Student: Here are the two sequences.

The target, a DNA binding protein from unclassified Microviridae, or possibly one domain of it: MLFTVFSIYDSAIQTWMPPLYGRNKGEMLRNFADAVSDPGSKLAKHPGDFALFELGTWDDDKNIFDLHKAPIRLCMAIDFVKTPPAAGARGLGTGPQERSEATGASSGTK

The starting binder, a nanobody numbered sequentially along its chain: QVQLVESGGGLVQAGGSLRLSCAASGSIASAIFVGWYRQAPGKQRELVAAIVRGRPTNYADSVKGRFTLSRDNAKNTVYLQMNSLKPEDTAVYYCNVWIRGDYWGQGTQVTVSS

Computed backbone of the complex, before any changes:
């Protein structure tokens, strides 16, 4: 079976944390969000410093990694300090999308 | 705090080219992630191109071979060269840089007419 391989980047010390394995992206996003909600975790203490990246897959039958040429950023820890969108939504970043505006929409919503 | 200002958007005919610039108010040399996203009306924001430091550039499949992401650390500027533009490329384009805080520009409109 294929596992998805993930890693968390710590921007404060500029290092990648040890890889994590999950059955799918949704499971890993939930686990990451739960860690951000735990007040004792460094993700909760410094949510602006951490992001979750997808690295590729690992096959537990063949012991083969199939890695992306570069990590794919899935979300920031700070995204889960605010109530994040449901799984499968794009734009988990903290940029203009949280207050994303067509010109008319921005005048009608904050 | 780092401020990002996009420029170079506008109206262009299909098949044309534009170069987007994203000027940062401070150093981006230590950024682990620099990239461009776009959002068309009624659609979710999507990644167009990104560099994770030390790795090849990631491109969305829809733009591979047409768009080129580059950065100039001396000028603290990120560029997106967009060639062979299609009406489907019409969107607001956002610059994104992650250093120790996730910084976004205000966006620049790109409109590609048929």
């Amino acid at each position: 079976m294929l596992f998805t391989v993930f890693s968390i980047y710590d921007s404060a010390i500029q290092t990648w944390m040890p890889p994590l394995y999950g059955r799918n992206k949704g499971e890993m996003l939930r686990n990451f969000a739960d860690a951000v909600s735990d007040p004792g975790s460094k993700l909760a203490k410094h949510p602006g410093d951490f992001a979750l990246f997808e690295l590729g897959t690992w096959d537990d039958d063949k012991n083969i990694f199939d890695l992306h040429k570069a990590p794919i950023r899935l979300c920031m820890a700070i995204d889960f300090v605010k109530t994040p969108p449901a799984a499968g939504a794009r734009g988990l970043g903290t940029g203009p999308q949280e207050r994303s505006e067509a010109t008319g929409a921005s005048s009608g919503t904050k | 705090q780092v401020q990002l200002v996009e420029s170079g958007g506008g109206l262009v005919q299909a098949g044309g080219s534009l170069r987007l610039s994203c000027a940062a108010s401070g150093s981006i040399a230590s950024a682990i992630f620099v990239g461009w996203y776009r959002q068309a009306p009624g659609k979710q924001r999507e990644l167009v191109a990104a560099i994770v430091r030390g790795r090849p550039t990631n491109y969305a499949d829809s733009v591979k071979g047409r768009f080129t992401l580059s950065r100039d650390n001396a000028k603290n500027t990120v560029y997106l060269q967009m060639n062979s533009l299609k009406p489907e490329d019409t969107a607001v384009y956002y610059c994104n840089v992650w250093i120790r805080g996730d910084y976004w520009g205000q966006g620049t409109q790109v409109t590609v007419s048929s």

Where do they meet?

Tutor: Mostly on the target's strands, around Y9, W16, F50, A51, F53, R73 and M76, bordered by helical G48 and D49 and loop residues S11, A12 and K69 to P71. All three of the binder's CDR loops take part. Every structure and binding change here is a computational prediction, not an observation.

Student: My colleague expects poorer binding from the starting design with F to D at position 33 and R to D at position 55. Is that so?

Tutor: Yes, predicted binding is far poorer. Binder F33 in CDR1 lies against target R73, and binder R55 in CDR2 against target A70 and P71. The variant has no reliable placement. Short, charged aspartates probably cover these surfaces badly, though either replacement could be responsible.

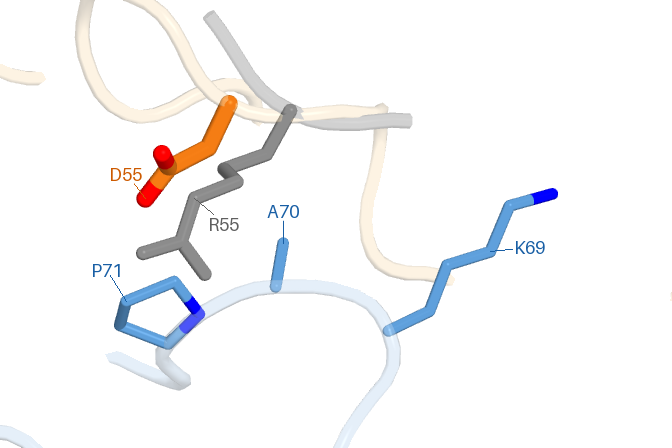
R to D at position 55 near target K69, A70 and P71, with the old side chain gray, the new one orange and the target blue. In every panel, a dashed line is a polar contact in that particular model; a bond that most other predictions lack is treated as absent in the text.

Student: Do N to W at position 96 and W to R at position 98 make the binder less effective?

Tutor: Yes, far less effective in the prediction. Both sit in CDR3. Binder N96 hydrogen bonds to target R73, while binder W98 touches target Y9, S11, D49, F50, A51, F53 and M76 and hydrogen bonds to the G48 backbone. No convincing complex forms. Crowding at 96 or a charge in the largely nonpolar pocket at 98 could each explain that.

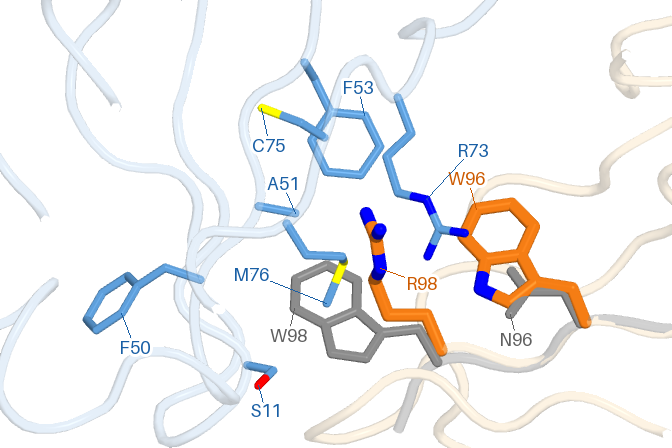
W to R at position 98 and N to W at position 96, overlaid on the earlier pose near target F50, F53, R73 and M76.

Student: Is the variant with I to L at position 32 a stronger binder?

Tutor: No, it is predicted to be equivalent. Binder I32 in CDR1 touches target Y9. With the binder slightly differently placed, leucine also reaches target W16 and F53. Both side chains seem to suit this aromatic patch, and the extra contacts bring no clear gain. The starting design remains the current lead.

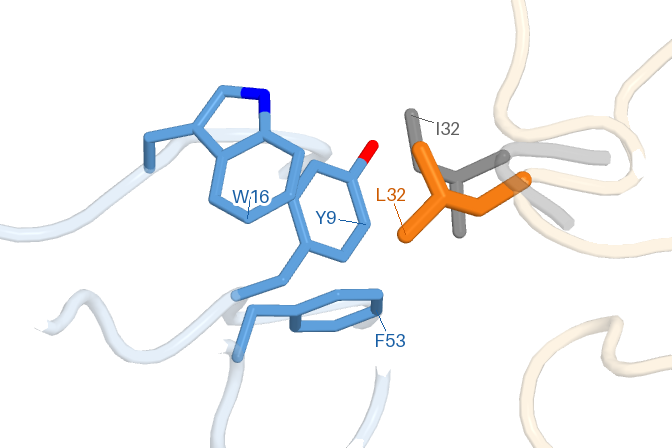
I to L at position 32 beside target Y9, W16 and F53.

Student: Is my colleague right to expect weaker binding from W to D at position 98?

Tutor: Yes, modelled binding is much weaker, with no dependable pose. Aspartate probably leaves the pocket around target F50, A51 and M76 underfilled, while bringing a negative charge close to target D49.

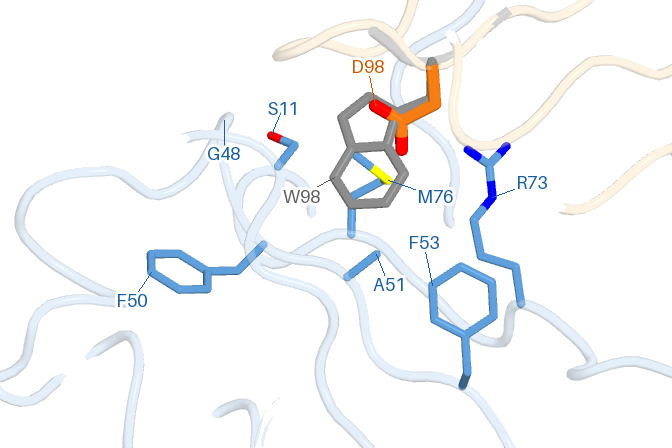
W to D at position 98, overlaid on the earlier pose among target F50, A51, F53 and M76.

Student: Do N to F at position 58 and R to L at position 100 impair binding?

Tutor: Yes, severely, according to the prediction. Binder N58 in CDR2 hydrogen bonds to the backbone of target P71. Binder R100 in CDR3 touches target A12 and forms a salt bridge with D49. Neither new side chain can make those polar bonds, but the variant's placement is uncertain and I cannot separate their effects.

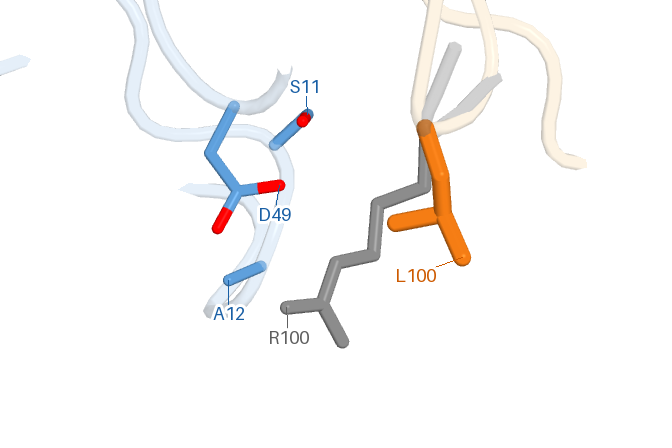
R to L at position 100, overlaid on the earlier pose near target S11, A12 and D49.

Student: Would F to Y at position 33 with R to F at position 55 give a stronger binder?

Tutor: Yes, one predicted to be far stronger, and it becomes the current lead. The pose shifts, and binder Y33 touches target F53 as well as R73. Binder F55 keeps the contacts with target A70 and P71, a nonpolar surface that plausibly suits a ring better than arginine. The credit belongs to the pair.

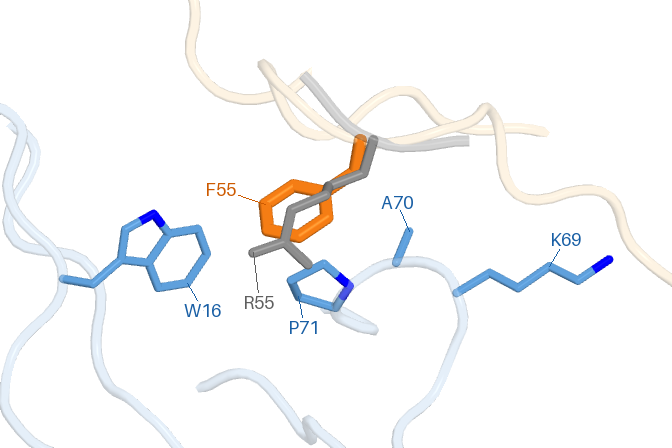
R to F at position 55 near target W16, K69, A70 and P71.

Student: My colleague suspects that Y to K at position 33 with I to L at position 99 binds more poorly than this lead. Do you agree?

Tutor: Yes, the computed loss is large, and no trustworthy pose emerges. Lysine removes the ring against target F53 and puts a positive charge near target R73. Binder I99 in CDR3 has no consistent target contact, so I suspect the lysine, though this pair cannot establish that.

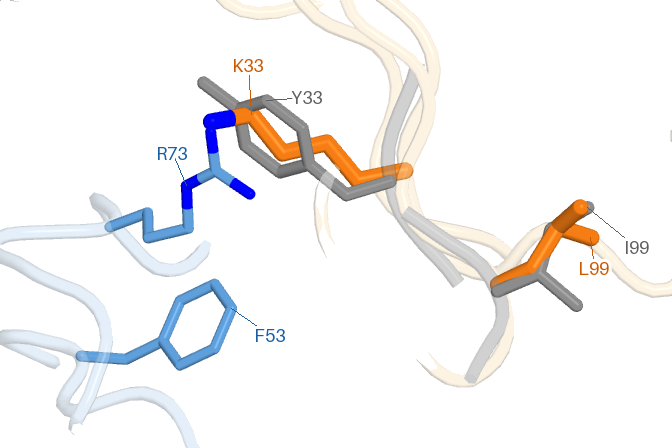
Y to K at position 33 and I to L at position 99, overlaid on the earlier pose with target F53 and R73.

Student: Does I to L at position 99 alone make the binder less effective?

Tutor: No, it is predicted to be about equally effective. The pose adjusts and the backbone of binder L99 hydrogen bonds to target S11. That bond needs no particular side chain and brings no evident benefit, so the lead keeps I99.

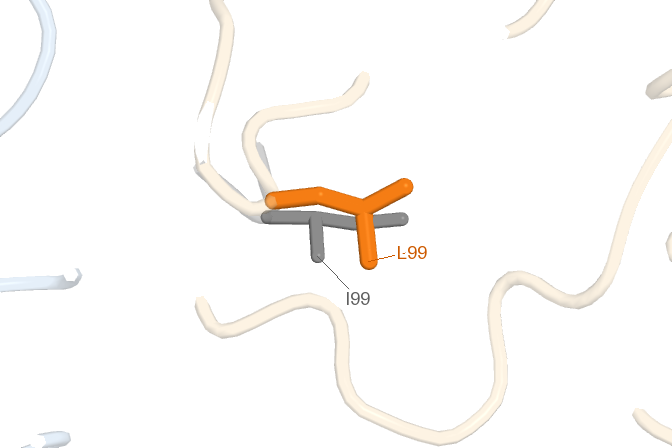
I to L at position 99, with no target residue close enough to be drawn.

Student: Is the variant with N to S at position 96 stronger than the current lead?

Tutor: No, it is predicted to be far weaker. Binder N96 hydrogen bonds to target R73, whereas serine only grazes it in an altered pose. Serine is polar too, but apparently too short to hold that arginine.

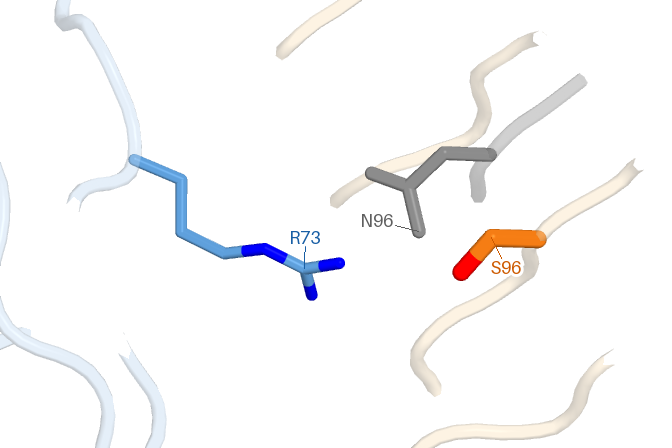
N to S at position 96 beside target R73.

Student: Would my colleague be right to expect a loss from Y to K at position 33 alone?

Tutor: Yes, predicted binding falls sharply and the binder finds no settled position. So lysine is damaging without the replacement at 99. Lost ring contact with target F53 and repulsion from target R73 are both plausible causes.

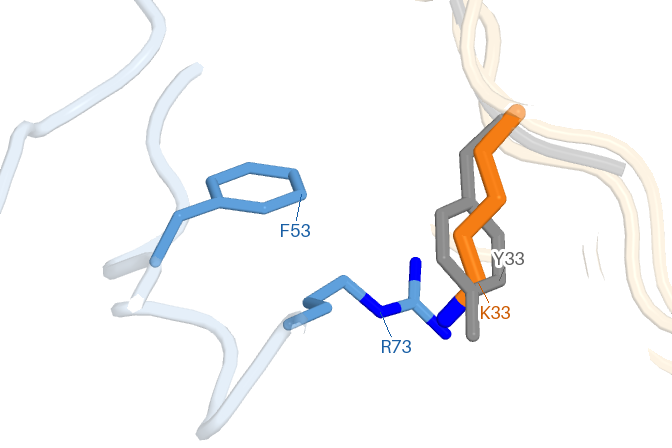
Y to K at position 33, overlaid on the earlier pose beside target F53 and R73.

Student: Does D to R at position 102 render the binder less effective?

Tutor: Yes, much less in the model. Binder D102 in CDR3 forms a salt bridge with target R73 and touches M76. The variant gives no credible complex, probably because reversing the charge turns attraction into repulsion.

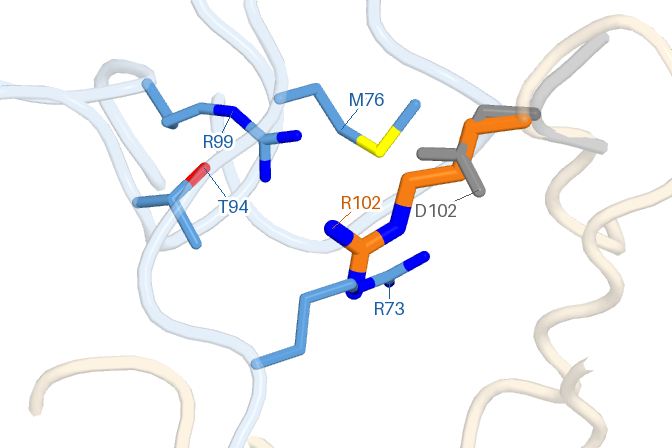
D to R at position 102, overlaid on the earlier pose near target R73, M76, T94 and R99.

Student: Is binding stronger with V to D at position 52 and N to I at position 96?

Tutor: No, it is computed to be far weaker, and the placement becomes unreliable. Binder V52 in CDR2 nestles against target W16 and P71, an unpromising spot for a charge. Isoleucine at 96 cannot make the side-chain hydrogen bond to target R73. Either might be enough.

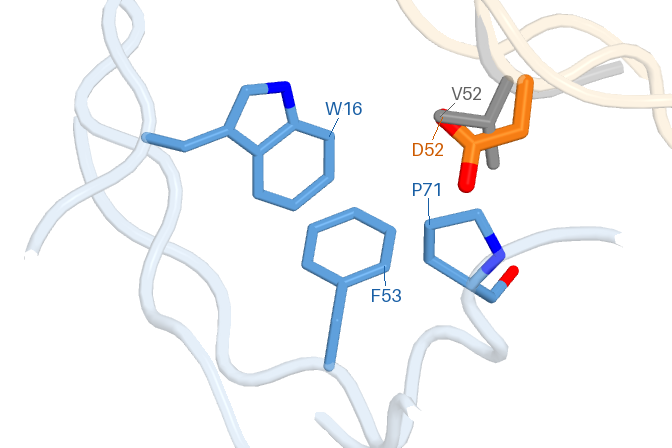
V to D at position 52, overlaid on the earlier pose near target W16, F53 and P71.

Student: My colleague thinks W to F at position 98 weakens binding. What is your opinion?

Tutor: No, it is predicted to bind more strongly, and this variant becomes the current lead. Binder F98 keeps target S11, D49, F50, A51 and M76, giving up Y9, F53 and the hydrogen bond to G48. As the pose changes, binder I32 reaches target W16, and binder G101 makes a backbone-to-backbone hydrogen bond with target G48. The smaller ring may let the loops settle better while still filling the pocket.

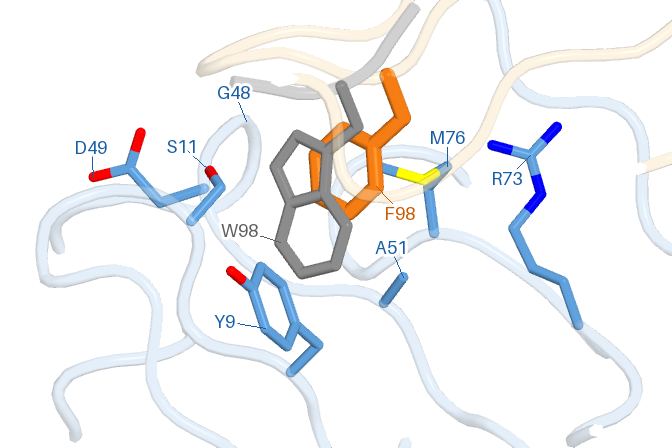
W to F at position 98 among target Y9, S11, G48, D49, A51 and M76.

Student: Do I to L at position 32 and F to Y at position 98 make this lead less effective?

Tutor: Yes, far less by the prediction, despite new contacts in a shifted pose. Binder L32 adds target F53, and the backbone of binder I99 bonds to target S11. Binder Y98 gains target Y9 and hydrogen bonds to the D49 and A51 backbones, but loses F50. Leucine was neutral in the starting design, so the pocket may accommodate the hydroxyl poorly. The contacts alone don't explain the loss.

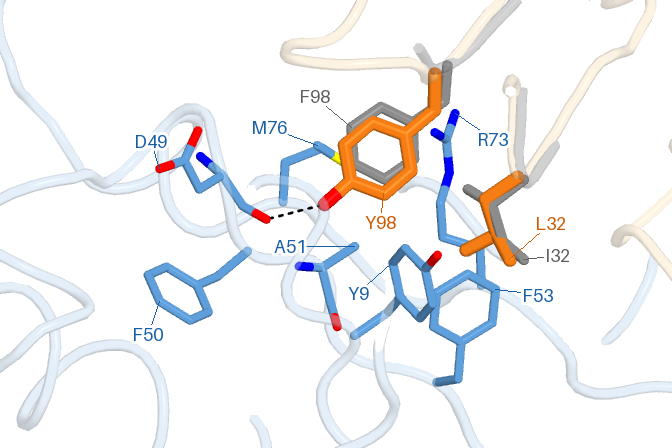
F to Y at position 98 and I to L at position 32, with target Y9, D49, F50, A51 and F53.

Student: Is the variant with I to T at position 32 a stronger binder?

Tutor: No, it is predicted to be weaker. The binder moves, and its T32 touches and hydrogen bonds to target Y9 but loses W16. A polar bond seems a poor trade for the larger nonpolar surface of isoleucine or leucine.

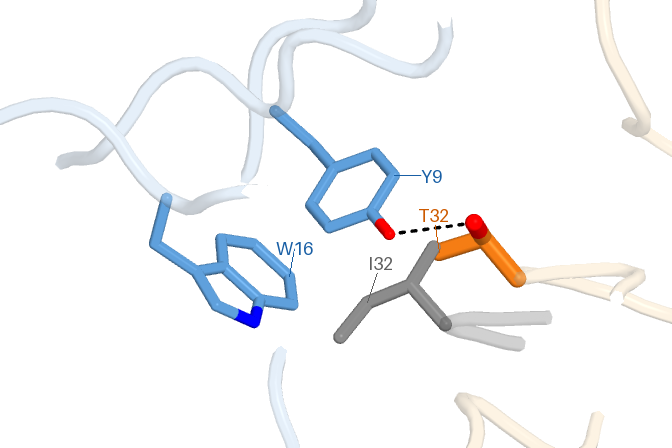
I to T at position 32 beside target Y9 and W16.

Student: Is it true, as my colleague expects, that F to W at position 55 with R to H at position 100 binds more poorly?

Tutor: No, predicted binding is comparable, so the lead stays. In an adjusted pose, binder W55 adds target K69 to A70 and P71. Binder H100 keeps target A12 but loses the D49 salt bridge and a backbone hydrogen bond to S11. Either those bonds matter little or the larger ring compensates.

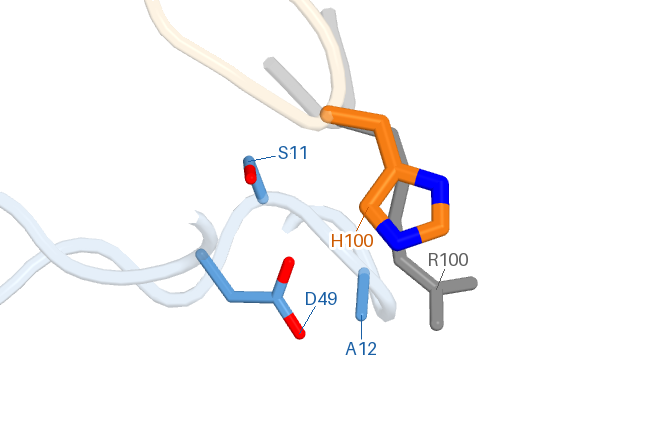
R to H at position 100 near target S11, A12 and D49.

Student: Do Y to D at position 33 and G to S at position 101 reduce binding?

Tutor: Yes, greatly, in the model. Binder D33 gains a salt bridge with target R73 but loses F53. Binder S101 retains the backbone bond to target G48 and also rests against it. As the pose shifts, binder F98 trades target D49 and F50 for Y9 and R73, and binder I99 bonds to target S11. The salt bridge may not make up for the missing ring, though serine could contribute.

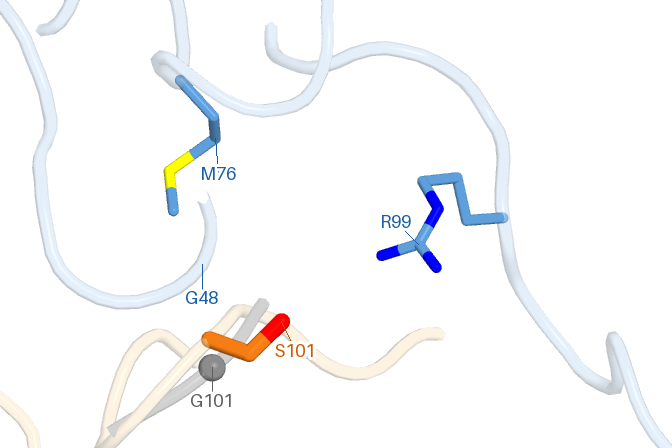
G to S at position 101, with the old binder overlaid on the new pose near target G48, M76 and R99.

Student: Would Y to G at position 33 with D to L at position 102 be stronger than the lead?

Tutor: No, predicted binding is far weaker, with no well-defined complex. Glycine removes the ring against target F53 and R73, and leucine cannot form the salt bridge to R73. That arginine loses two partners at once, so their shares of the damage are unclear.

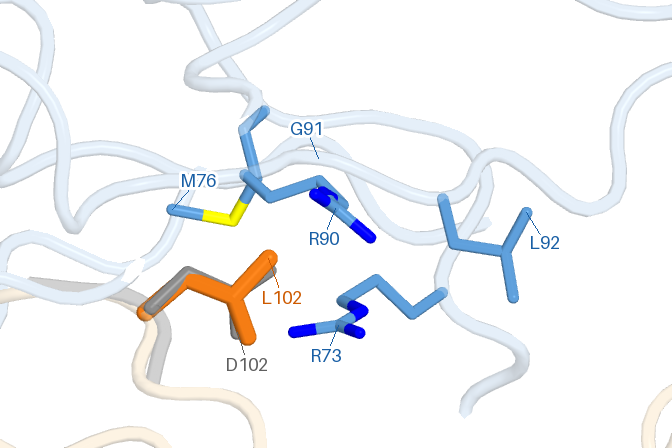
D to L at position 102, overlaid on the earlier pose near target R73, M76 and L92.

Student: My colleague expects G to Y at position 101 to weaken binding. Is that right?

Tutor: No, modelled binding is comparable, and the replacement is not kept. Binder Y101 leans on target G48 and L92 but loses the backbone bond. In the altered pose, binder framework residues Y94 and W104 meet target T94 to P96, while binder F98 loses target F50. Gains and losses may cancel.

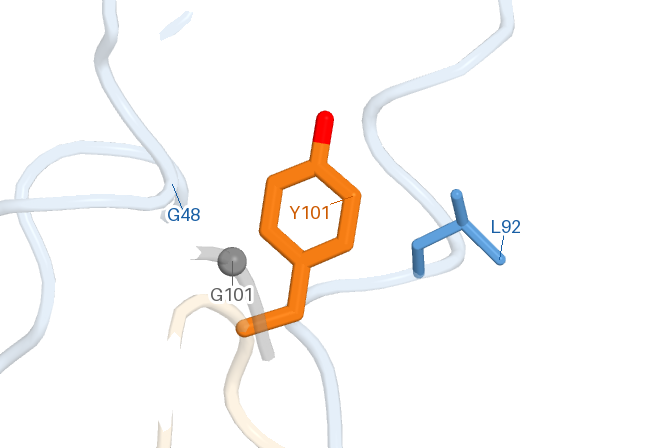
G to Y at position 101 beside target G48 and L92.

Student: Which design is best overall?

Tutor: The current lead, carrying F to Y at position 33, R to F at position 55 and W to F at position 98. It is predicted to bind far better than the start, with a confidently modelled interface.

Its sequence is: QVQLVESGGGLVQAGGSLRLSCAASGSIASAIYVGWYRQAPGKQRELVAAIVRGFPTNYADSVKGRFTLSRDNAKNTVYLQMNSLKPEDTAVYYCNVFIRGDYWGQGTQVTVSS

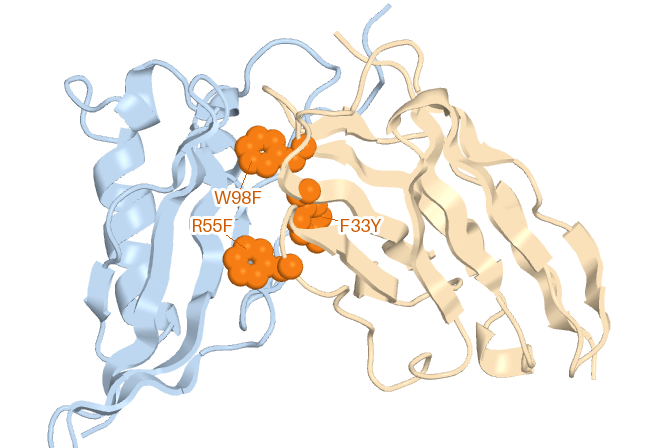
The whole final complex, with the target pale blue, the binder pale orange and side chains that differ from the start as orange spheres.

Student: What does this target want from a binder?

Tutor: The predictions favor surrounding target R73 with an aromatic ring at binder 33, an asparagine hydrogen bond from 96 and an aspartate salt bridge from 102. Binder framework residue Y37 adds another hydrogen bond. They favor phenylalanine at 98, in the pocket by target F50, A51 and M76, and isoleucine or leucine at 32 against target Y9 and W16. The best design also has valine at 52 and a ring at 55 beside target P71, though neither is tested alone. Binder positions 99, 101 and perhaps 100 look more tolerant.

The predictions argue against positive charge at binder 33 or 102, shortening 96, a small polar residue at 32, and aspartate or possibly tyrosine at 98. Extra contacts alone do not reliably improve predicted binding.